# Nanobody variants against a Pseudomonadaceae DUF306 protein

Target, a DUF306 domain-containing protein: MARGKTSSRCARLALVALALTLTACTSTSPPPRELAGRYELVGVVEMGSQLLLHEQGTFEAVLYYGSLDIQGRGRWAMVDGQIELSERGLRAFFDGMRLVPSGNCLLVDMDTSTGCYRRR

Starting nanobody (VHH): QLQLQESGPGLVKPSETLSLTCTVSGGSVSSSNAYNGWIRQPPGKGLEWIGHIYYDGSTEYNPSLENRVTISVDTSKNQFSLKLSSVTAADTAVYYCARLEVRRIFLIHRGQGTLVTVSS

Here is the predicted structure of the unmutated complex.
Amino acid sequence: MARGKTSSRCARLALVALALTLTACTSTSPPPRELAGRYELVGVVEMGSQLLLHEQGTFEAVLYYGSLDIQGRGRWAMVDGQIELSERGLRAFFDGMRLVPSGNCLLVDMDTSTGCYRRR
Amino acid sequence: QLQLQESGPGLVKPSETLSLTCTVSGGSVSSSNAYNGWIRQPPGKGLEWIGHIYYDGSTEYNPSLENRVTISVDTSKNQFSLKLSSVTAADTAVYYCARLEVRRIFLIHRGQGTLVTVSS
């Protein structure tokens, strides 16, 4: 199977002793098809959220807080076994968000607790 | 540790302007990753978003209130403020200042709240 299609960002790590160049690459793989779908944040007081992961590697998201509606869109990819969202722009509220697949949830760190984006 | 504290009159007469100030400590009101705003909870009702001001100075207001609301920032005092004009008894509520940070969408800093009663 060709891994082609993915953009790869390579990083160089320089070690202290002599000028050893250790090239470490972080590549974005095609998103696994089984994780694409619609998800809803559950069990959170005063807050709601919906996440749509497209098979082609884009996402759409909204977070509700009271009547406040925060929307985002961008790309998703697997990074170190986790889903990572990336979003450009001044109001990139979802940029860098990590989700851990676990059963019917994509788990998200909510500072003081762990949230679940449940598959719809 | 970032903290938010509301201040302002607890009693406002009908038709006058409700004016509240939020003092930010442990952080800057104008941090590039923050937007600051106001929510309220009328007695026996849910939280209602009033509006917010982004770190770039742009504002968004709840459409039901937008013709009466102004949110502004005073960077010299590390404060942001709410003015709600032409108040009626329906504007009686606990008012909270709140702050969200870009890329930390689930961390919402909220003040302790201040009751504002609109009464003759």
């Amino acid at each position: 199977m060709a891994r082609g299609k993915t953009s790869s960002r390579c990083a160089r790590l320089a070690l202290v002793a002599l000028a050893l160049t250790l090239t470490a690459c972080t590549s974005t793989s095609p998103p696994p098809r089984e994780l694409a779908g619609r998800y809803e944040l559950v069990g959170v007081v005063e807050m709601g959220s919906q996440l749509l992961l497209h098979e082609q590697g884009t996402f759409e998201a909204v977070l509700y807080y009271g009547s406040l509606d925060i929307q985002g869109r961008g790309r998703w990819a697997m990074v170190d076994g986790q889903i990572e969202l990336s979003e450009r722009g001044l109001r990139a509220f979802f940029d860098g968000m990590r989700l851990v697949p676990s059963g019917n949830c994509l788990l998200v760190d909510m500072d003081t607790s762990t949230g679940c984006y449940r598959r719809r | 540790q970032l903290q938010l504290q509301e201040s302002g009159p607890g009693l406002v007469k009908p038709s006058e302007t409700l004016s509240l100030t939020c003092t930010v400590s442990g952080g800057s009101v104008s941090s590039s990753n923050a937007y600051n705003g106001w929510i309220r909870q009328p007695p026996g009702k849910g939280l209602e978003w009033i509006g917010h001001i982004y770190y770039d100075g742009s504002t968004e207001y709840n459409p039901s209130l937008e013709n009466r609301v102004t949110i502004s920032v005073d960077t010299s005092k590390n404060q942001f403020s709410l003015k709600l004009s032409s108040v009626t008894a329906a504007d009686t509520a606990v008012y909270y200042c709140a702050r969200l940070e870009v890329r930390r969408i689930f961390l919402i800093h909220r003040g302790q709240g201040t009751l504002v009663t609109v009464s003759s």

The site lay across target strands carrying hydrophobic residues such as M47, L63, M97, M110 and Y117, with the charged R98 and D109 nearby. Target loops added R91, F93, F94 and D111. Numbering is sequential along each chain and follows no antibody scheme.

All structures and binding outcomes here were computed, and none was measured. Each design was made from the best one so far, called the parent sequence.

## Design 1: Y55→S/R103→S/L107→S

Against the target, the Y55→S/R103→S/L107→S variant was predicted to perform better than the starting sequence. In CDR2, position 55 lost its hydrogen bond to the backbone of target L90. In CDR3, position 103 gave up a salt bridge with target D95 and a backbone hydrogen bond with target F93.

L107 had rested against target D111, and serine formed a hydrogen bond there instead. A hydroxyl suits a carboxylate better than a hydrocarbon does, which may have offset the losses, although no change was isolated. This became the parent sequence.

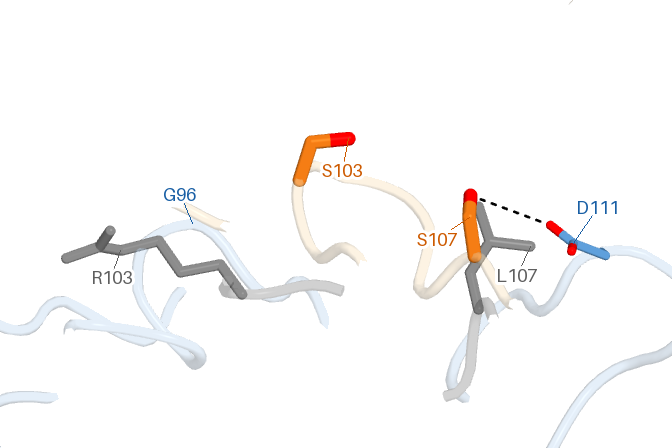
R103→S and L107→S near target G96 and D111, with the old binder laid onto the new pose (old side chains gray, new ones orange, target residues blue). Throughout, dashed lines are the polar contacts of just the one model drawn; only those that persist from model to model count as bonds in the text.

## Design 2: V102→M/I105→G/F106→Y

Introducing V102→M/I105→G/F106→Y into CDR3 increased the predicted affinity. M102 reached target F94 as well as F93 and M97, while G105 surrendered isoleucine's packing on target D109 and M110. Y106 kept the contacts with target M47, L63, F93 and M110 and added M97, V108 and Y117. It also gained hydrogen bonds to target Y117 and the D111 backbone.

Tyrosine plausibly suited a hydrophobic pocket containing a polar partner, though the credit belonged to the set. All three changes were carried forward.

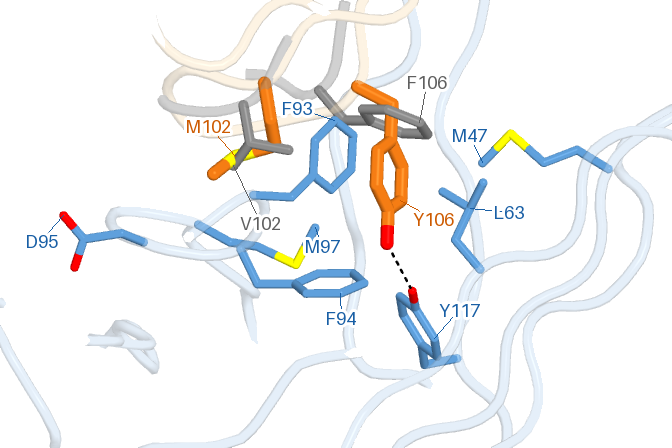
F106→Y and V102→M among target M47, L63, F93, F94, M97 and Y117.

## Design 3: L100→D/R104→F/Y106→I

Under L100→D/R104→F/Y106→I, the computed affinity fell steeply, and the parent sequence stayed. The variant could not be placed reliably, so its contacts were unknown. In the parent's CDR3, L100 had touched target Y65, R104 had paired with the backbone of target R98, and Y106 had filled the pocket. Putting a charge at a hydrophobic contact or removing the pocket's ring could each have contributed.

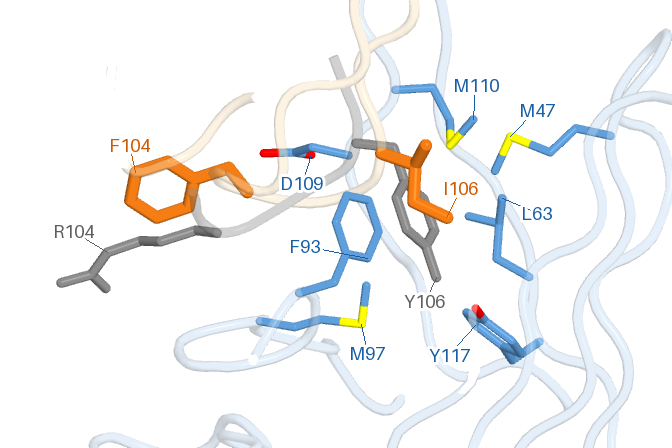
Y106→I and R104→F laid onto the parent's pose, near target L63, F93, M97, D109 and Y117.

## Design 4: E60→Y/G105→P/Y106→F

The E60→Y/G105→P/Y106→F variant was predicted to perform far worse than the parent sequence. Position 60 in CDR2 traded a salt bridge with target R91 for packing on target L68. P105 lay against target D109 and D111, while F106 lost target M97, V108 and Y117.

Hydrogen bonds from binder R104, S107 and I108 also disappeared. Replacing flexible glycine with rigid proline may have distorted the loop, but its effect could not be separated from the others.

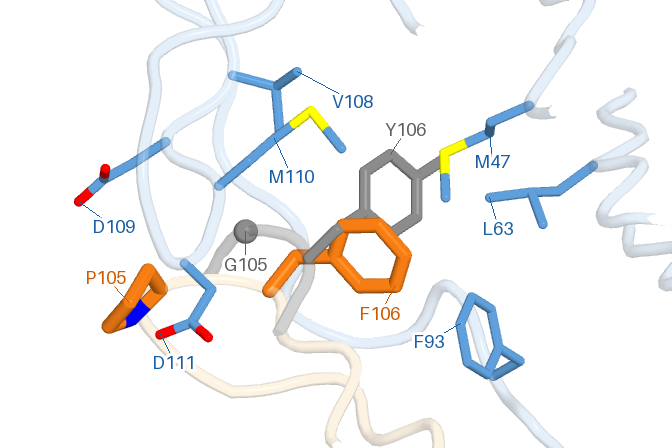
Y106→F and G105→P beside target M47, L63, F93, D109 and D111.

## Design 5: S107→R

Introducing S107→R left the predicted affinity about the same, and serine was retained. Arginine made a salt bridge with target D109 but lost serine's hydrogen bond to target D111. Binder Y106 and I108 lost their backbone bonds to that aspartate too, so the gain and the losses seem to have cancelled.

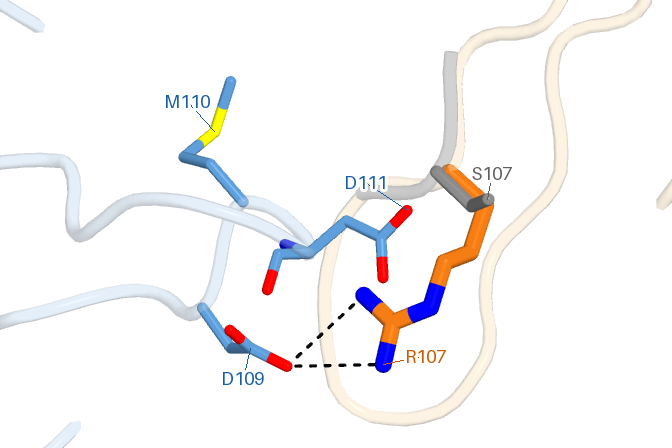
S107→R with target D109, M110 and D111.

## Design 6: S103→M/R104→Y/I108→R

With S103→M/R104→Y/I108→R in CDR3, the modelled affinity dropped sharply. No dependable binding geometry emerged. S103 had only grazed the target, but R104 had paired with target R98, and I108 had sat against target M47 and Y65. A charged arginine would probably fit that nonpolar patch poorly, though any of the changes could have been responsible.

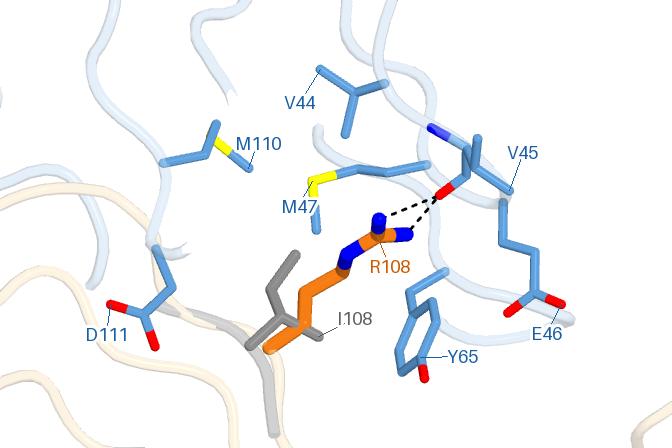
I108→R near target E46, M47, Y65 and D111.

## Design 7: E101→R/M102→D/R104→G

The E101→R/M102→D/R104→G variant performed worse than the parent sequence in the predictions. Where E101 had made little contact, R101 bonded to the backbone of target F93 and D95. However, D102 left methionine's hydrophobic patch, G104 let go of target R98, and binder Y106 lost its hydrogen bonds. The new polar contacts apparently could not make up for a loosened CDR3.

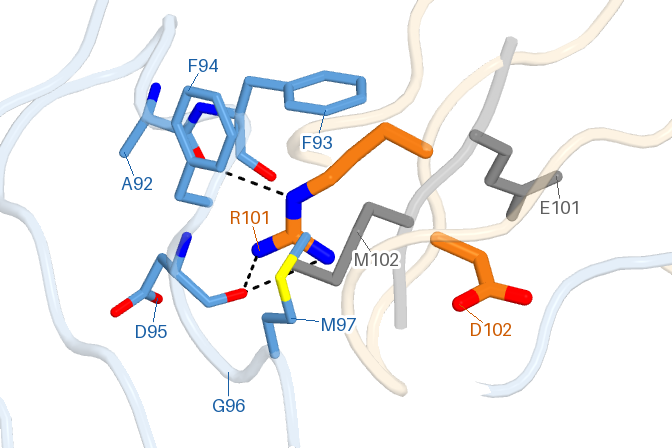
E101→R and M102→D beside target F93, F94, D95 and M97.

## Design 8: T59→Y/E60→W/R104→W

Introducing T59→Y/E60→W/R104→W greatly decreased the expected affinity. The resulting pose was too uncertain to interpret. Previously, T59 had brushed target R91, E60 had formed a salt bridge with it, and R104 had lain along target R98. Tryptophan cannot replace glutamate's charge, and the added aromatic bulk may have been hard to accommodate.

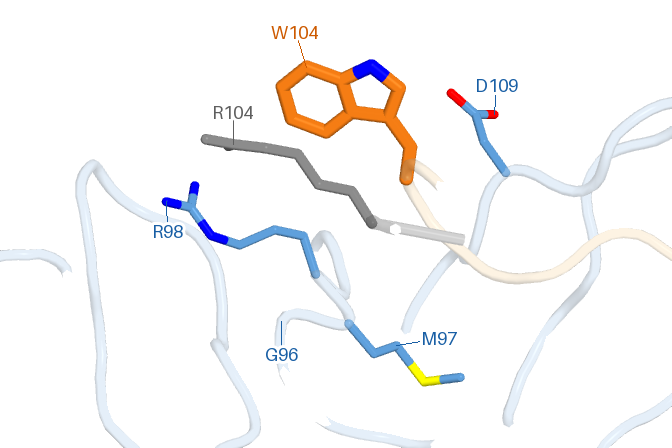
R104→W with target G96, M97, R98 and D109.

## Design 9: N33→V/E60→D/L100→Y

Under N33→V/E60→D/L100→Y, one change in each CDR, the predicted affinity moved far downward. With no trustworthy complex, the cause remained open. Valine removed a polar group near target F93, aspartate shortened the side chain that had reached target R91, and tyrosine enlarged the one that had met target Y65.

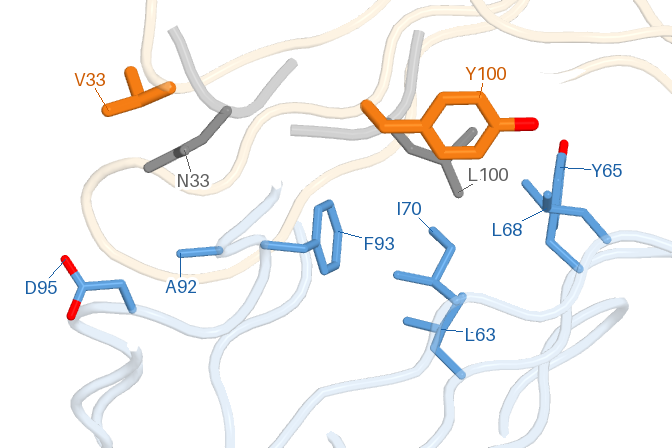
L100→Y and N33→V laid onto the parent's pose, near target L63, Y65, F93 and D95.

## Design 10: R104→N

The R104→N variant was predicted to perform far worse than the parent sequence. Arginine had packed against target R98 and paired with its backbone despite their like charges. Asparagine did neither and only skimmed target D109. This lone change showed that position 104 mattered in the model, and suggested that two neighbouring positive charges need not be a flaw.

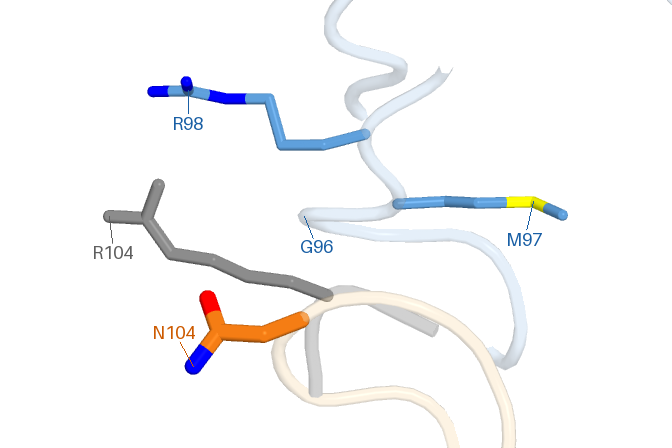
R104→N beside target G96, M97 and R98.

## Design 11: Y35→I

Introducing Y35→I into CDR1 increased the computed affinity. Tyrosine had contacted target I70 and F93, whereas isoleucine kept only I70. The contacts alone did not explain the gain, although a compact aliphatic side chain may have fitted this hydrophobic spot more comfortably. I35 entered the parent sequence.

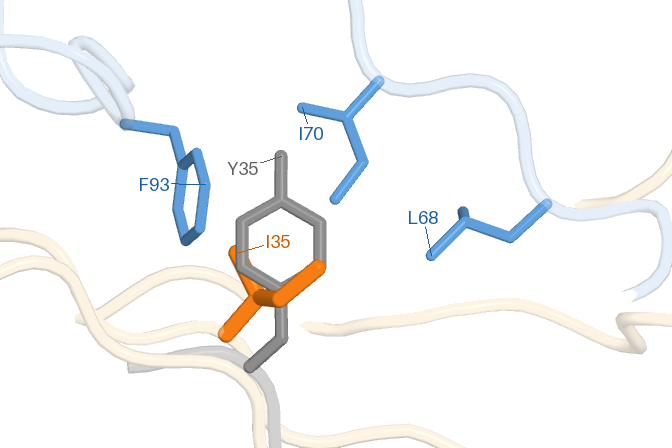
Y35→I with target L68, I70 and F93.

## Design 12: N33→Q/S58→P/S107→P

Under N33→Q/S58→P/S107→P, the modelled affinity fell a long way. Each position lost a hydrogen bond: 33 to the backbone of target D95, 58 to target R91, and 107 to target D111. Binder I35 also came away from target I70, despite new backbone contacts in CDR3. Proline lacks serine's hydroxyl and restricts the backbone, so both chemistry and loop shape may have suffered.

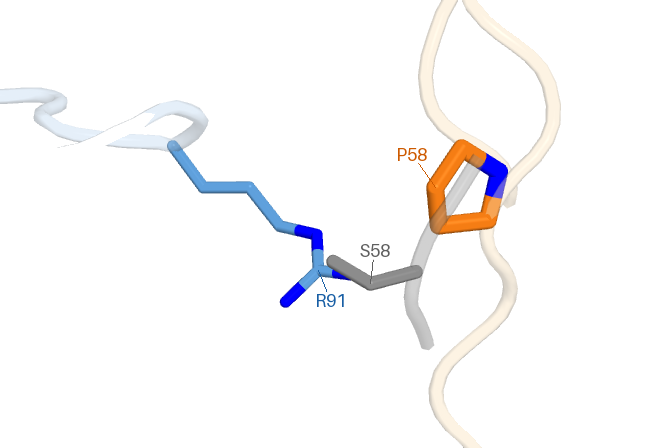
S58→P next to target R91.

## Design 13: R104→Q/Y106→R/I108→Q

The R104→Q/Y106→R/I108→Q variant was expected to bind far more weakly than the parent sequence. The pose shifted, and Q104 had no lasting contact. R106 kept a backbone bond with target D111 but none of tyrosine's packing, as one might expect of a charge offered to a hydrophobic pocket. Q108 still touched target M47 and added a bond to the backbone of target V45.

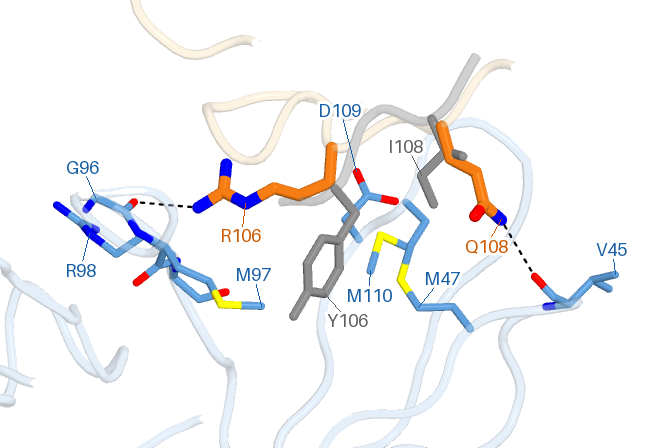
Y106→R and I108→Q near target V45, M47, M97 and M110.

## Design 14: Y54→H/E60→Y/M102→T

Introducing Y54→H/E60→Y/M102→T decreased the predicted affinity. In CDR2, H54 kept tyrosine's contact with target R91 and added a hydrogen bond, but that arginine lost its salt bridge to binder position 60 and its bond to binder S58. T102 bonded to the backbone of target F93 while losing target F94. The new hydrogen bonds were presumably worth less than what they replaced.

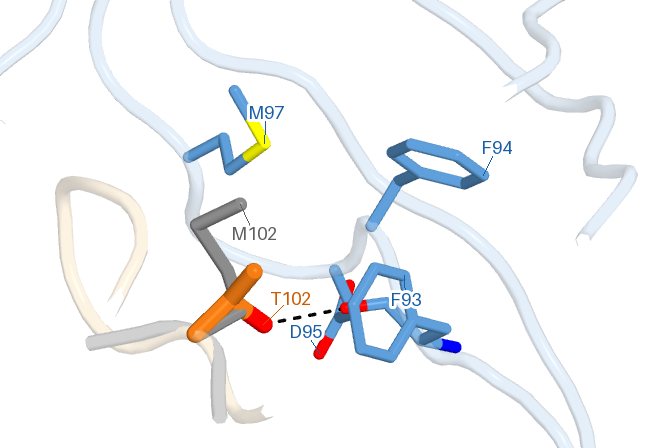
M102→T with target F93, F94, D95 and M97.

## Design 15: R104→Y

With R104→Y alone, the computed affinity moved sharply downward. Tyrosine preserved both the packing and the backbone pairing with target R98, so the contacts did not account for the result. Arginine apparently contributed something beyond those interactions.

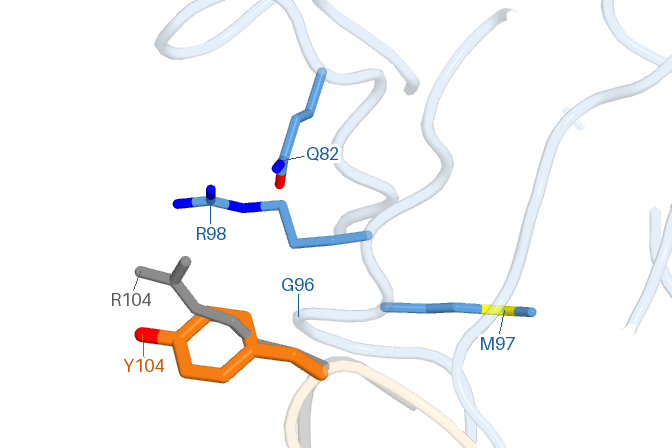
R104→Y beside target Q82, G96, M97 and R98.

## Design 16: M102→L/Y106→L

The M102→L/Y106→L variant was predicted to perform far worse than the parent sequence. L102 touched the same residues as methionine. L106, however, no longer reached target M97, V108 or Y117, and backbone bonds to target R98 and D111 disappeared. An underfilled pocket was the likelier cause, although neither change was tested alone.

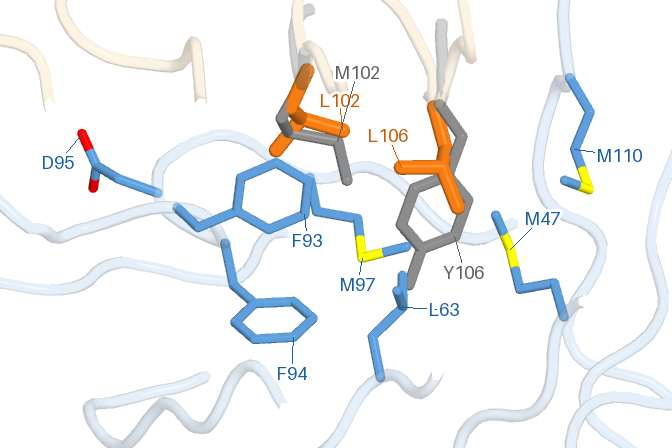
Y106→L and M102→L among target M47, L63, F93, F94, M97 and M110.

## Design 17: M102→V/S103→R

Introducing M102→V/S103→R, which restored the starting residues at both positions, increased the modelled affinity. V102 held target F93 and M97 but lost F94. R103 just brushed target G96, where serine had made no stable contact.

Farther away, binder S32 engaged target L90 and A92, and binder S55 bonded to the L90 backbone, while framework R110 lost its salt bridge with target E46. The benefit may therefore have come from better seating of CDR1 and CDR2. Both changes were kept.

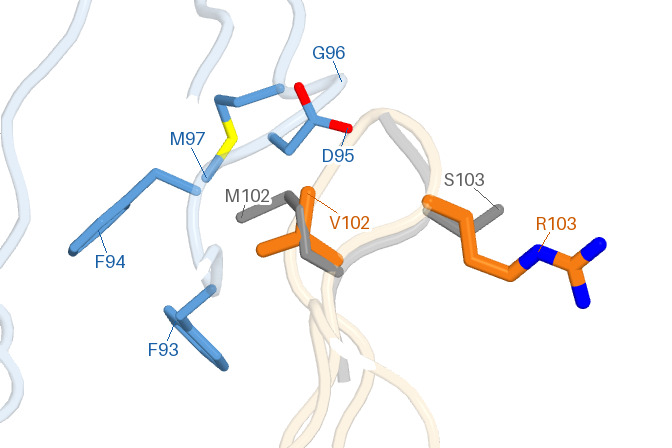
M102→V and S103→R near target F93, F94, G96 and M97.

## Design 18: R104→D/Y106→F

Under R104→D/Y106→F, the predicted affinity declined. D104 kept the contacts with target R98 and removed the like-charge pairing. F106 retained all of tyrosine's packing but could not hydrogen-bond to target Y117. The missing hydroxyl, the missing arginine or both may have been responsible, and an opposite charge beside target R98 did not rescue the pair.

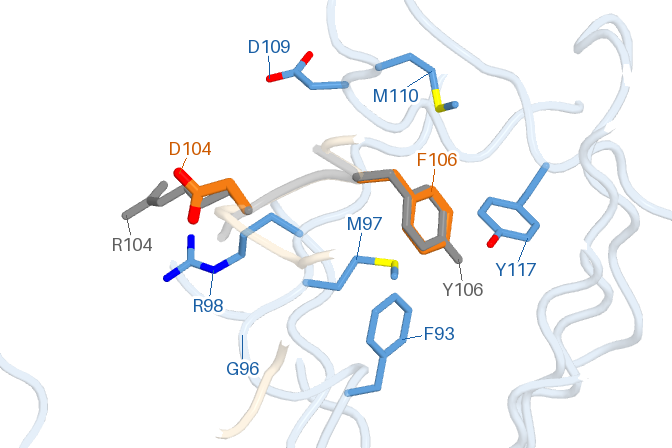
Y106→F and R104→D with target F93, M97, R98, D109 and Y117.

## Design 19: I108→V

The I108→V variant was predicted to perform about on par with the parent sequence, which stayed in place. The smaller side chain lay against target Y65 instead of M47, and its backbone still bonded to target D111. Either branched hydrophobic residue seemed adequate here.

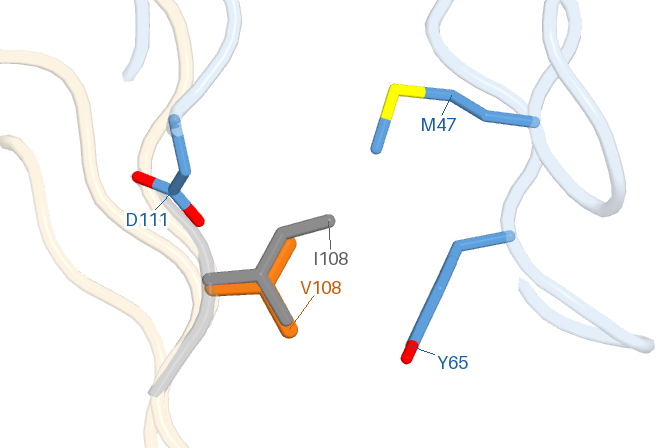
I108→V beside target M47, Y65 and D111.

## The best design and what the target wants

Design 17 was the best overall, with far better predicted binding than the start. It differed from the starting sequence by Y35→I/Y55→S/I105→G/F106→Y/L107→S.

Final sequence: QLQLQESGPGLVKPSETLSLTCTVSGGSVSSSNAINGWIRQPPGKGLEWIGHIYSDGSTEYNPSLENRVTISVDTSKNQFSLKLSSVTAADTAVYYCARLEVRRGYSIHRGQGTLVTVSS

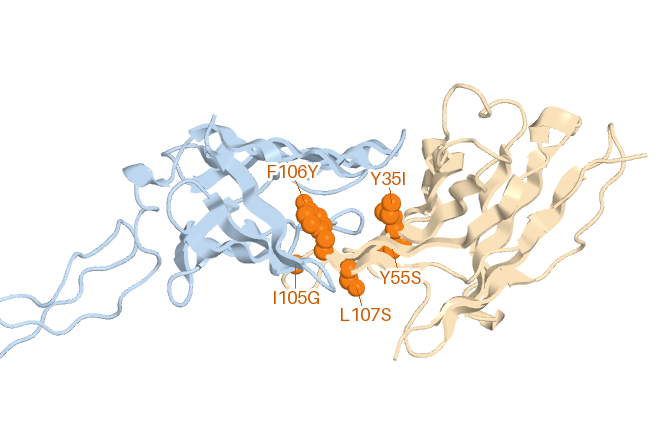
The whole final complex, with the target pale blue, the binder pale orange and side chains that differ from the start as orange spheres.

The predictions favored a CDR3 that combined hydrophobic packing with backbone pairing. At its centre, binder Y106 sat among target L63, F93, F94, M97, V108 and M110 and hydrogen-bonded to target Y117. Every design replacing this tyrosine did worse, although each carried other changes. The evidence for arginine at binder position 104 was more direct, since both single replacements caused large predicted losses.

Around that core, the preferred binders had valine or methionine at 102 against target F93 and M97, glycine at 105, and isoleucine or valine at 108. Serine at 107 bonded to target D111, with arginine about as good. Outside CDR3, the predictions preferred isoleucine to tyrosine at binder position 35, and the leading designs kept E60 paired with target R91.

On these predictions, the main thing to avoid was replacing binder R104 or Y106. Charges at the binder's hydrophobic positions 100, 102 and 108, prolines at 58, 105 and 107, and substitutes for E60 also appeared only in losing designs, though always alongside other changes.